Engineer: The target is a thymidylate synthase/dCMP hydroxymethylase domain-containing protein from Streptosporangiales, and the starting design is a 93-residue minibinder.

Target: MADRGPVIEGPPLLFEIAALSRDDPILREHGDRSRLARPAGEDGRPGGREGASGGGARPDADQIRWVVDLLRARPWTTSAWISLAAPGEAGAPTAPTAPPAPTALAFRIRGCLLTLTAMFRAQNVHRAYLAYLPLREVQLHVAERLGLPSGPLRVFVDVPHLAVADADRVAAILASQPEPNAV

Starting design: GFSLRFIIIGRSEDGKEVTFTYSIDDDEELSRVIAELLKLAKEDPDPDFLILILYALMIAKFIFDNFKDDDDGDEEVRIYMTPEQAEEFLKSQ

Predicted starting complex, target first:
Amino acid sequence: MADRGPVIEGPPLLFEIAALSRDDPILREHGDRSRLARPAGEDGRPGGREGASGGGARPDADQIRWVVDLLRARPWTTSAWISLAAPGEAGAPTAPTAPPAPTALAFRIRGCLLTLTAMFRAQNVHRAYLAYLPLREVQLHVAERLGLPSGPLRVFVDVPHLAVADADRVAAILASQPEPNAV
Amino acid sequence: GFSLRFIIIGRSEDGKEVTFTYSIDDDEELSRVIAELLKLAKEDPDPDFLILILYALMIAKFIFDNFKDDDDGDEEVRIYMTPEQAEEFLKSQ
Repeated sequence: MADRGPVIEGPPLLFEIAALSRDDPILREHGDRSRLARPAGEDGRPGGREGASGGGARPDADQIRWVVDLLRARPWTTSAWISLAAPGEAGAPTAPTAPPAPTALAFRIRGCLLTLTAMFRAQNVHRAYLAYLPLREVQLHVAERLGLPSGPLRVFVDVPHLAVADADRVAAILASQPEPNAV
Repeated sequence: GFSLRFIIIGRSEDGKEVTFTYSIDDDEELSRVIAELLKLAKEDPDPDFLILILYALMIAKFIFDNFKDDDDGDEEVRIYMTPEQAEEFLKSQ
């Protein structure tokens, strides 16, 4: 249930962003989410320090290491999975400015490519894109640690939604022309 | 330059496939695809299809706007209709 007045909910949604055939040096060379024209040094969650712990904002270094070690030992495994949701978290409010946070990340090696599936409880349509680069960064990091190219990024959203109050903002974003240095 | 393949795909429960495929190489093509898909969503009385389309377009717009200057880059985005949405579209054929 959204706090912003009437909300249009959609059905569960699955999408997939296929792997680029080449490494994307723009994603790597700009180094982090700050190249999305967000405040400098503010990556939504300070680098090595979790400012808003709400149980599962992002995987930590131990979770990443565990996944990498597991996939090195058993490349075919379906168990390389990170839970980011705590049992009581479902009712906790999310700050309107925070990037959407997944509840789970599943990593698999298929066709010699590192595939990531990210699962979300809900996403606001007008903010959904904010998840793309952080997820891709995690995927590329794990792929690099394994010496593999990255594969598809798959995203499941149980409740995609749009507050009626956000419809004009969505329309404006879709009509906009980007700044030349948005790379 | 950068190329974005944008695919909305669904499969009815009896296995029939519905696919919308767009190749987007510049801002003019992106604007045309946005206008076309919004018109298609407006024609559907079910807000579920509108939400799918808006979600898909927001992702595509973000990816294209941030990566359109990447020489030799490409990206493919696939967004899946529910079986119910695919069946409704096929019935209108």

How does the binder sit?

Analyst: Every structure and outcome here is computed, and nothing is measured. The binder's third strand pairs with a target strand through backbone hydrogen bonds to Leu14, Glu16 and Ala18. Its second helix lays Ile51, Tyr55, Met58, Ile59 and Phe62 across a largely hydrophobic surface that includes the target's Ile8, Phe15, Tyr129 and Leu174.

Engineer: The first trial mutates the binder with Ile51Thr. What does the isoleucine touch, and what happens?

Analyst: It rests against the target's Ile8, Gly10 and Pro160. The mutant is a far poorer predicted binder, with no reliable placement on the target. Threonine is smaller and polar, which probably suits this nonpolar patch badly.

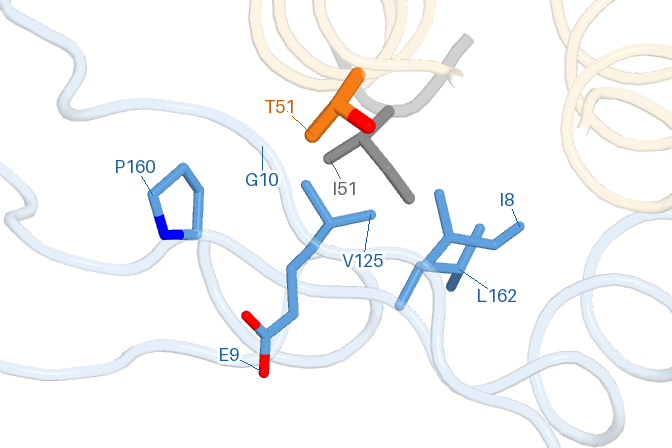
Ile51Thr near the target's Ile8, Gly10 and Pro160, with the old side chain gray, the new one orange and target residues blue. Throughout, dashed lines are the polar contacts of just the one model drawn; only those that persist from model to model count as bonds in the text.

Engineer: What about Asp74Glu with Glu75Ile, in the third strand?

Analyst: Asp74 grazes the target's Ser21, and Glu75 lies against its Ile17. The pair ranks better and becomes the running best. Glu74 packs against the target's Leu20 and forms a backbone hydrogen bond with it, while Ile75 meets its Pro25. Longer strand pairing and a nonpolar side chain in place of a charge could both help, but neither mutation is tested alone.

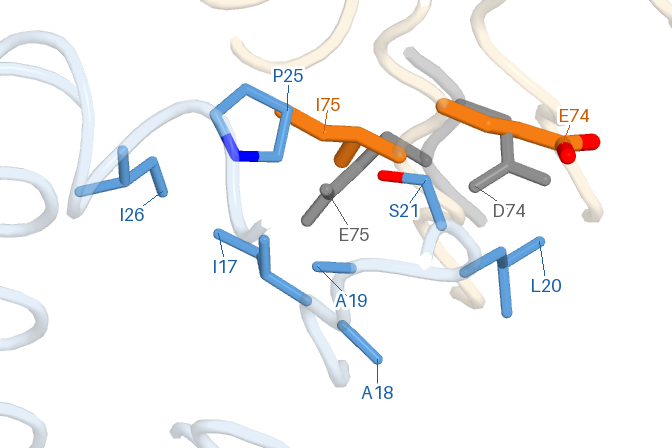
Asp74Glu and Glu75Ile near the target's Ile17, Leu20, Ser21 and Pro25.

Engineer: With those carried forward, how does Ile51Val fare?

Analyst: Ile51 still touches the target's Ile8, Gly10 and Pro160. Predicted affinity decreases sharply. Valine keeps only Gly10 of these, and the binder shifts, pulling its Leu57 and Met58 off the target's Leu174. Valine is nonpolar but about threonine's size, so the two results suggest that this position needs isoleucine's reach.

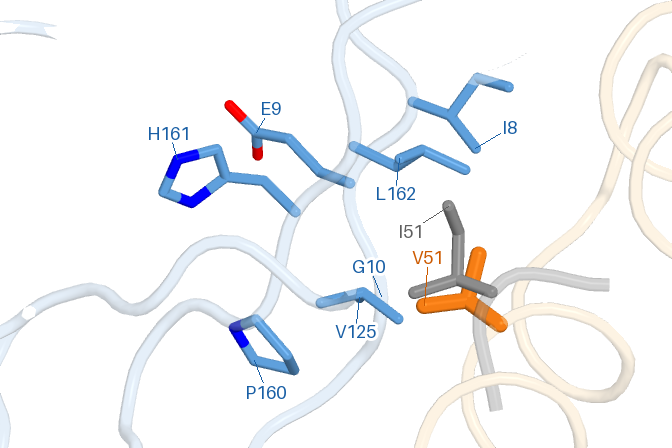
Ile51Val near the target's Ile8, Gly10 and Pro160.

Engineer: And Arg5Ala together with Ser31Ala?

Analyst: Arg5, in the first strand, leans on the target's Leu20. Ser31, in the first helix, hydrogen-bonds to its Gln177. This variant is far inferior by the score. Ala5 makes no lasting contact, Ala31 meets the target's Leu174, and the pose moves. Either lost contact may help position the binder, and the trial cannot separate them.

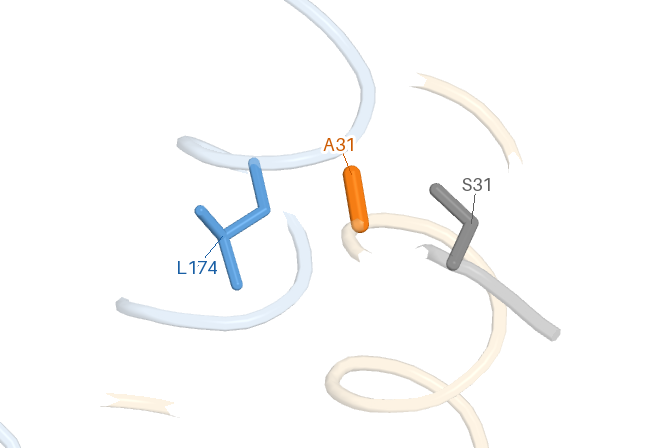
Ser31Ala near the target's Leu174, with the old binder laid onto the new pose.

Engineer: What does Gln85Glu do?

Analyst: Gln85, in the third helix, touches the target's Pro11. The mutation is predicted to be harmless, with no clear gain, so the running best stands. Glutamate keeps the contact, probably because it has nearly the same shape as glutamine.

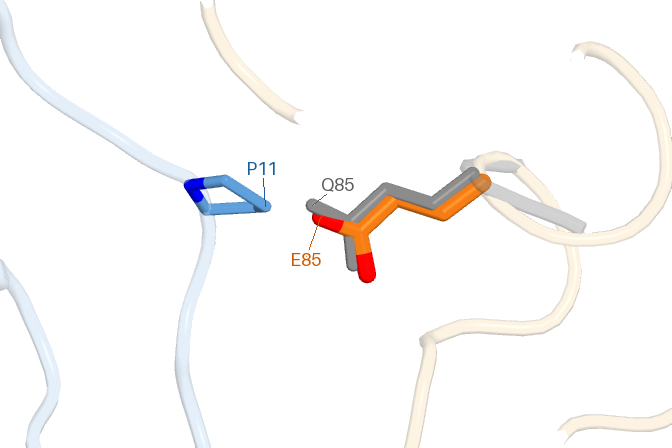
Gln85Glu beside the target's Pro11.

Engineer: How about Asp70Asn?

Analyst: Asp70 sits in a loop, against the target's Pro25, and forms a salt bridge with its Arg28. The mutation is predicted to be very harmful. Asn70 has no stable contact, and the binder shifts, with its Met58 leaving the target's Ile173 and Leu174. The two side chains are similar in size, so the negative charge is probably what anchors this loop.

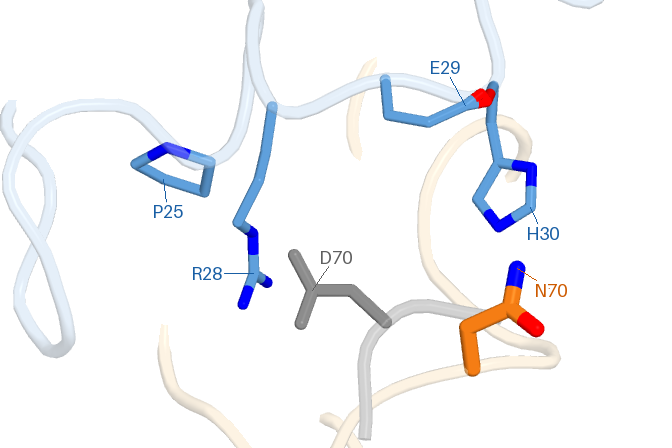
Asp70Asn near the target's Pro25 and Arg28.

Engineer: What comes of Leu52Lys with Arg78Pro?

Analyst: Leu52, in the second helix, only brushes the target's Leu13. Arg78 pairs backbone to backbone with its Glu16. The variant ranks far worse, and no dependable pose emerges. Proline lacks the amide hydrogen used in strand pairing, and lysine brings a charge near a hydrophobic surface. Either could be responsible.

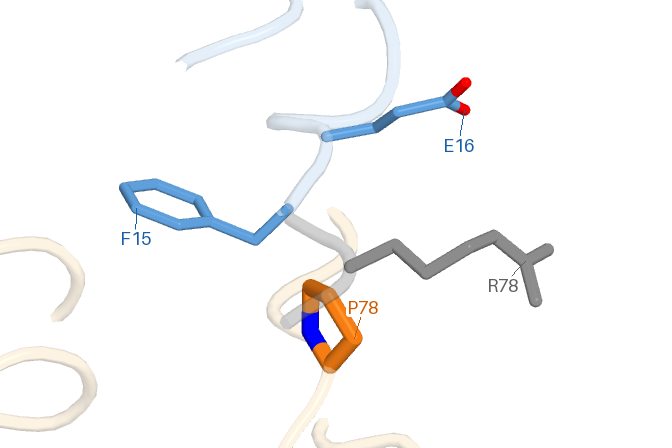
Arg78Pro beside the target's Phe15 and Glu16.

Engineer: And Asp27Ser, in the first helix?

Analyst: Asp27 lies against the target's Pro178. Predicted affinity decreases steeply. Serine holds no regular contact, and the pose shifts, separating the binder's Leu57 and Met58 from the target's Leu174. The small contact lost does not readily explain so large an effect.

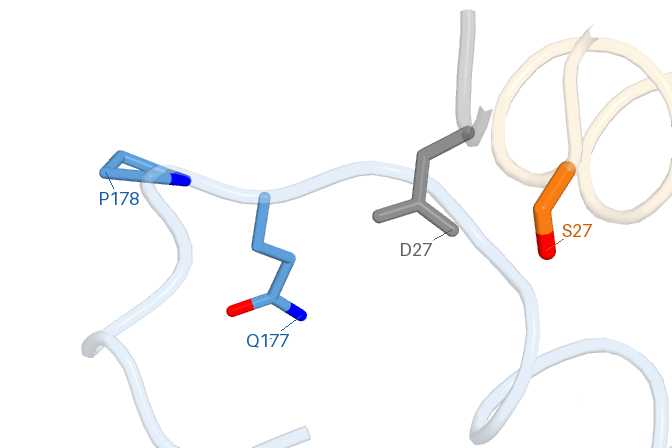
Asp27Ser near the target's Gln177 and Pro178.

Engineer: What happens with Tyr80Phe?

Analyst: Tyr80, in the third strand, pairs with the backbone of the target's Leu14, packs against Leu14 and Glu16, and hydrogen-bonds to Glu16. The mutant ranks about the same and is not kept. Phenylalanine retains the pairing and packing and adds the target's Phe15. It loses the hydrogen bond to Glu16, so the hydroxyl appears dispensable in this design.

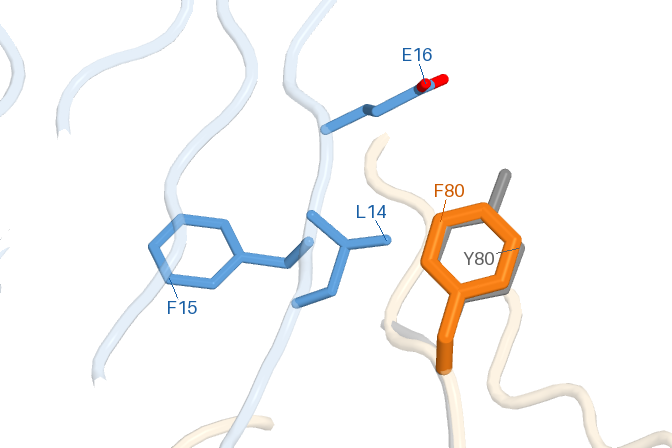
Tyr80Phe beside the target's Leu14, Phe15 and Glu16.

Engineer: And Ile75Leu with Glu76Leu, on that same strand?

Analyst: Ile75 touches the target's Pro25. Glu76 pairs with the backbone of its Ala18 and rests on its Leu20. The result is a much poorer predicted binder. Leu75 loses Pro25 and only skims the target strand, Leu76 keeps the pairing but loses the Leu20 packing, and the pose shifts. Isoleucine's branching near the backbone may suit a strand better, though the Glu76 change could matter as much.

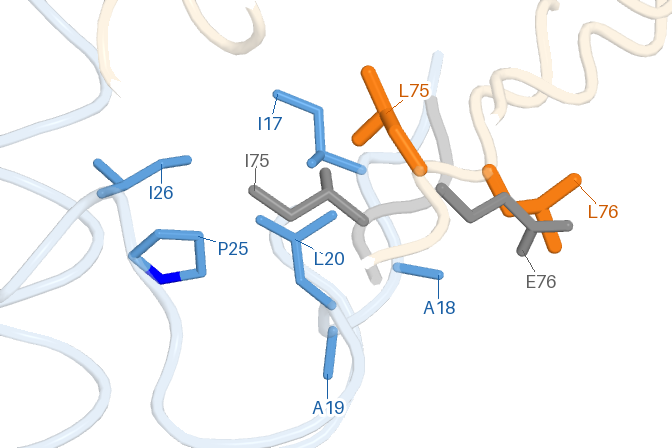
Ile75Leu and Glu76Leu near the target's Ala18, Leu20 and Pro25.

Engineer: How do Asp48Val and Lys61Leu fare together?

Analyst: Both are in the second helix. Asp48 touches the target's Pro11, while Lys61 lies along its Ile173 and Leu174 and hydrogen-bonds to the backbone of its Ser176. The pair is greatly inferior by the score. Val48 keeps Pro11, but Leu61 keeps only Leu174. Losing the lysine's hydrogen bond is a plausible cause, though it is not isolated. The binder shifts so that its Leu38 meets the target's Ala167 and Val170, as in several earlier low-ranking variants.

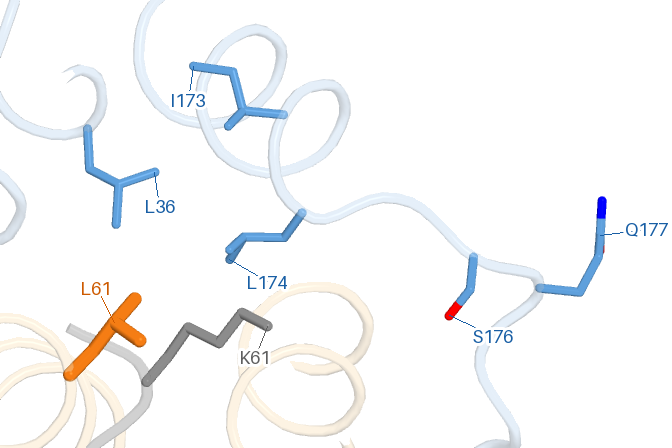
Lys61Leu near the target's Ile173, Leu174 and Ser176.

Engineer: What about Ala56Ile?

Analyst: Ala56 is in the second helix and has no consistent contact with the target. Predicted affinity increases, and this becomes the running best. Ile56 has no such contact either, but the binder's Ile51 gains the target's His161 and its Val77 gains Ile17. Hydrogen bonds from binder Tyr55 to target Tyr132 and from binder Tyr80 to target Glu16 disappear. The effect is presumably indirect, perhaps through fuller packing inside the binder.

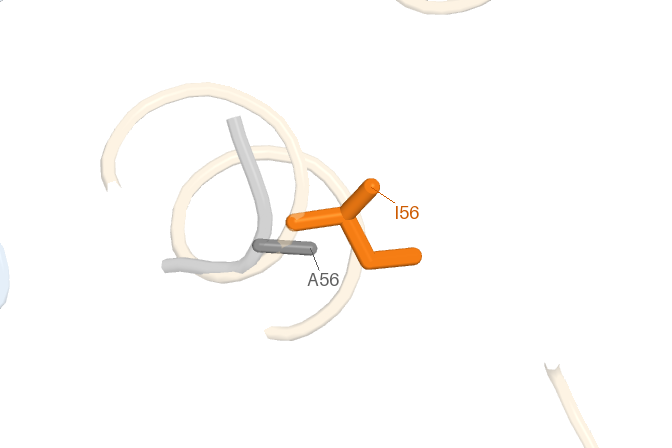
Ala56Ile, with no target residue close enough to be drawn.

Engineer: With Ile56 carried forward, what do Tyr55Phe and Phe62Tyr do?

Analyst: Tyr55 sits among the target's Leu13, Phe15, Val125, Ala128 and Pro160, hydrogen-bonding to both the side chain and backbone of its Gln123. Phe62 touches the target's Tyr129 and Leu133. The swap is predicted to be harmful. Phe55 keeps most of the packing but loses Phe15 and the hydrogen bonds, while Tyr62 keeps the old partners. That points toward the hydroxyl at position 55, although a cost from the new one at 62 remains possible.

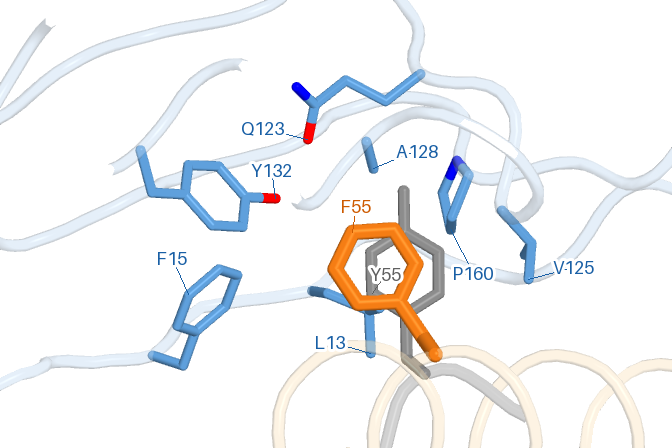
Tyr55Phe among the target's Leu13, Phe15, Gln123 and Tyr132.

Engineer: And Leu54Met combined with Tyr80Phe?

Analyst: Leu54, in the second helix, touches the target's Val125. Tyr80 pairs with and packs against its Leu14. This variant ranks worse. Met54 trades Val125 for the target's Val170, while Phe80 keeps Leu14 and adds Phe15 and Glu16. Tyr80Phe alone makes little difference on the earlier design, so methionine is the likelier cause, perhaps by leaving Val125 less covered.

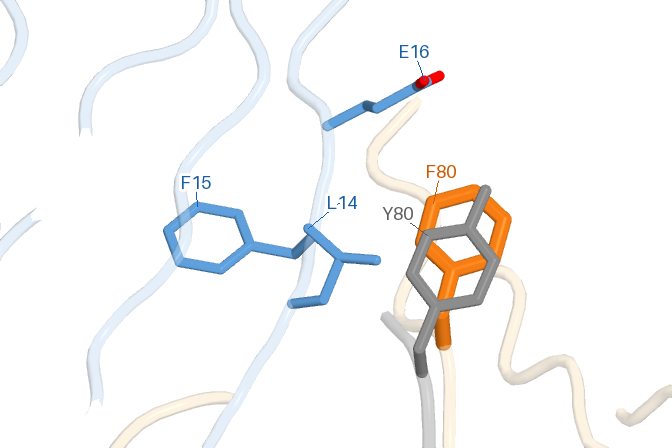
Tyr80Phe next to the target's Leu14, Phe15 and Glu16.

Engineer: What if Tyr80Phe comes with Val77Ile?

Analyst: Val77, in the third strand, rests on the target's Ile17, and Tyr80 on its Leu14. The combination is a poorer predicted binder. Phe80 makes the same contacts as before, but Ile77 only grazes the target strand. Binder Arg78 gains a salt bridge with target Glu16, while binder Ile51 loses target His161. The extra bulk at 77 may fit badly, though it is not tested alone.

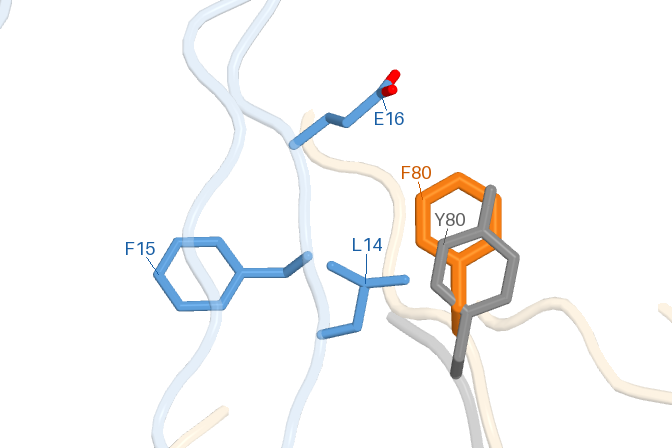
Tyr80Phe alongside the target's Leu14, Phe15 and Glu16.

Engineer: How about Phe67Trp with Val77Met?

Analyst: Phe67, in the second helix, nestles among the target's Pro25, Ile26, Glu29 and Leu133, and Val77 touches its Ile17. Predicted affinity decreases by a wide margin. Trp67 gives up Glu29 and Leu133 and reaches the target's His30, while Met77 moves from Ile17 to Phe15. Both replacements are larger, and either may be too big for its site.

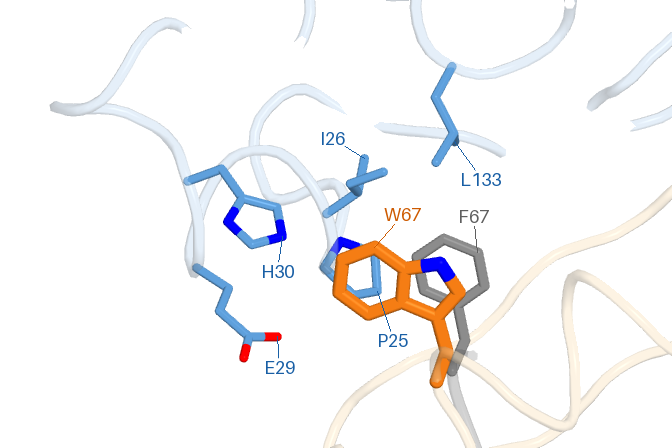
Phe67Trp near the target's Pro25, Ile26, Glu29, His30 and Leu133.

Engineer: And Gln85Asp?

Analyst: In the running best, Gln85 has only a glancing contact with the target's Pro11. The mutant is inferior by the score. Aspartate's contact is just as faint, and binder Ile51 loses target His161. Glutamate is tolerated here on the earlier design, so charge alone is an unlikely reason. Aspartate's weaker preference for helices may matter, but the local contacts do not settle it.

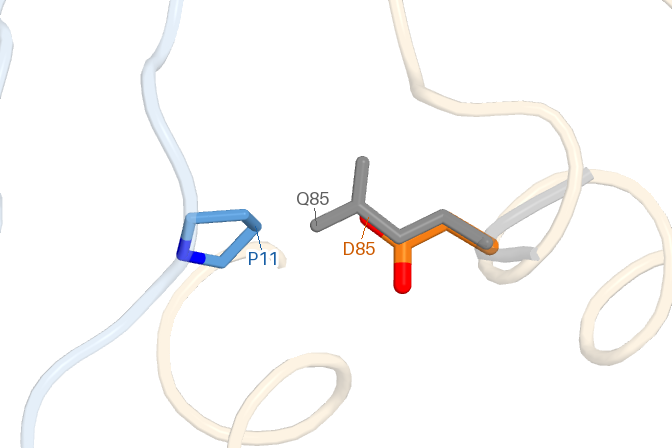
Gln85Asp beside the target's Pro11.

Engineer: Which design is best overall?

Analyst: The one carrying Ala56Ile, Asp74Glu and Glu75Ile. It ranks better than the start, and its interface is predicted with confidence.

Final design: GFSLRFIIIGRSEDGKEVTFTYSIDDDEELSRVIAELLKLAKEDPDPDFLILILYILMIAKFIFDNFKDDDDGEIEVRIYMTPEQAEEFLKSQ

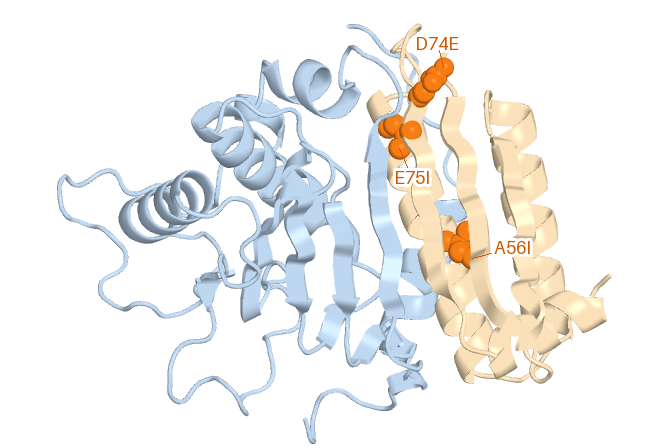
The whole final complex, with the target pale blue, the binder pale orange and the side chains that differ from the start as orange spheres.

Engineer: So what does this target want from a binder?

Analyst: The predictions favor a strand that pairs with the target from Leu14 to Leu20, beside a helix that covers its hydrophobic surface. On the helix, the clearest preference is isoleucine at 51, long enough to span the target's Ile8 and Pro160. Leu54, Met58, Ile59, Phe62 and Phe67 supply further nonpolar packing, and isoleucine at 56 is favored over alanine, apparently as internal support.

Among polar contacts, the best evidence is for a negative charge at binder position 70, facing the target's Arg28. Paired mutations also suggest keeping Tyr55 for the target's Gln123 and Lys61 for its Ser176 backbone. On the binder's strand, the predictions favor Glu74 with Ile75, a compact valine at 77 and an intact backbone amide at 78. Position 80 accepts tyrosine or phenylalanine, and 85 glutamine or glutamate, at least before Ile56 is added.

The predictions argue against shrinking Ile51, neutralizing Asp70, putting serine at 27 or placing aspartate at 85. Less certainly, they discourage proline in the pairing strand, larger side chains at 67 and 77, and trimming Arg5 and Ser31 together.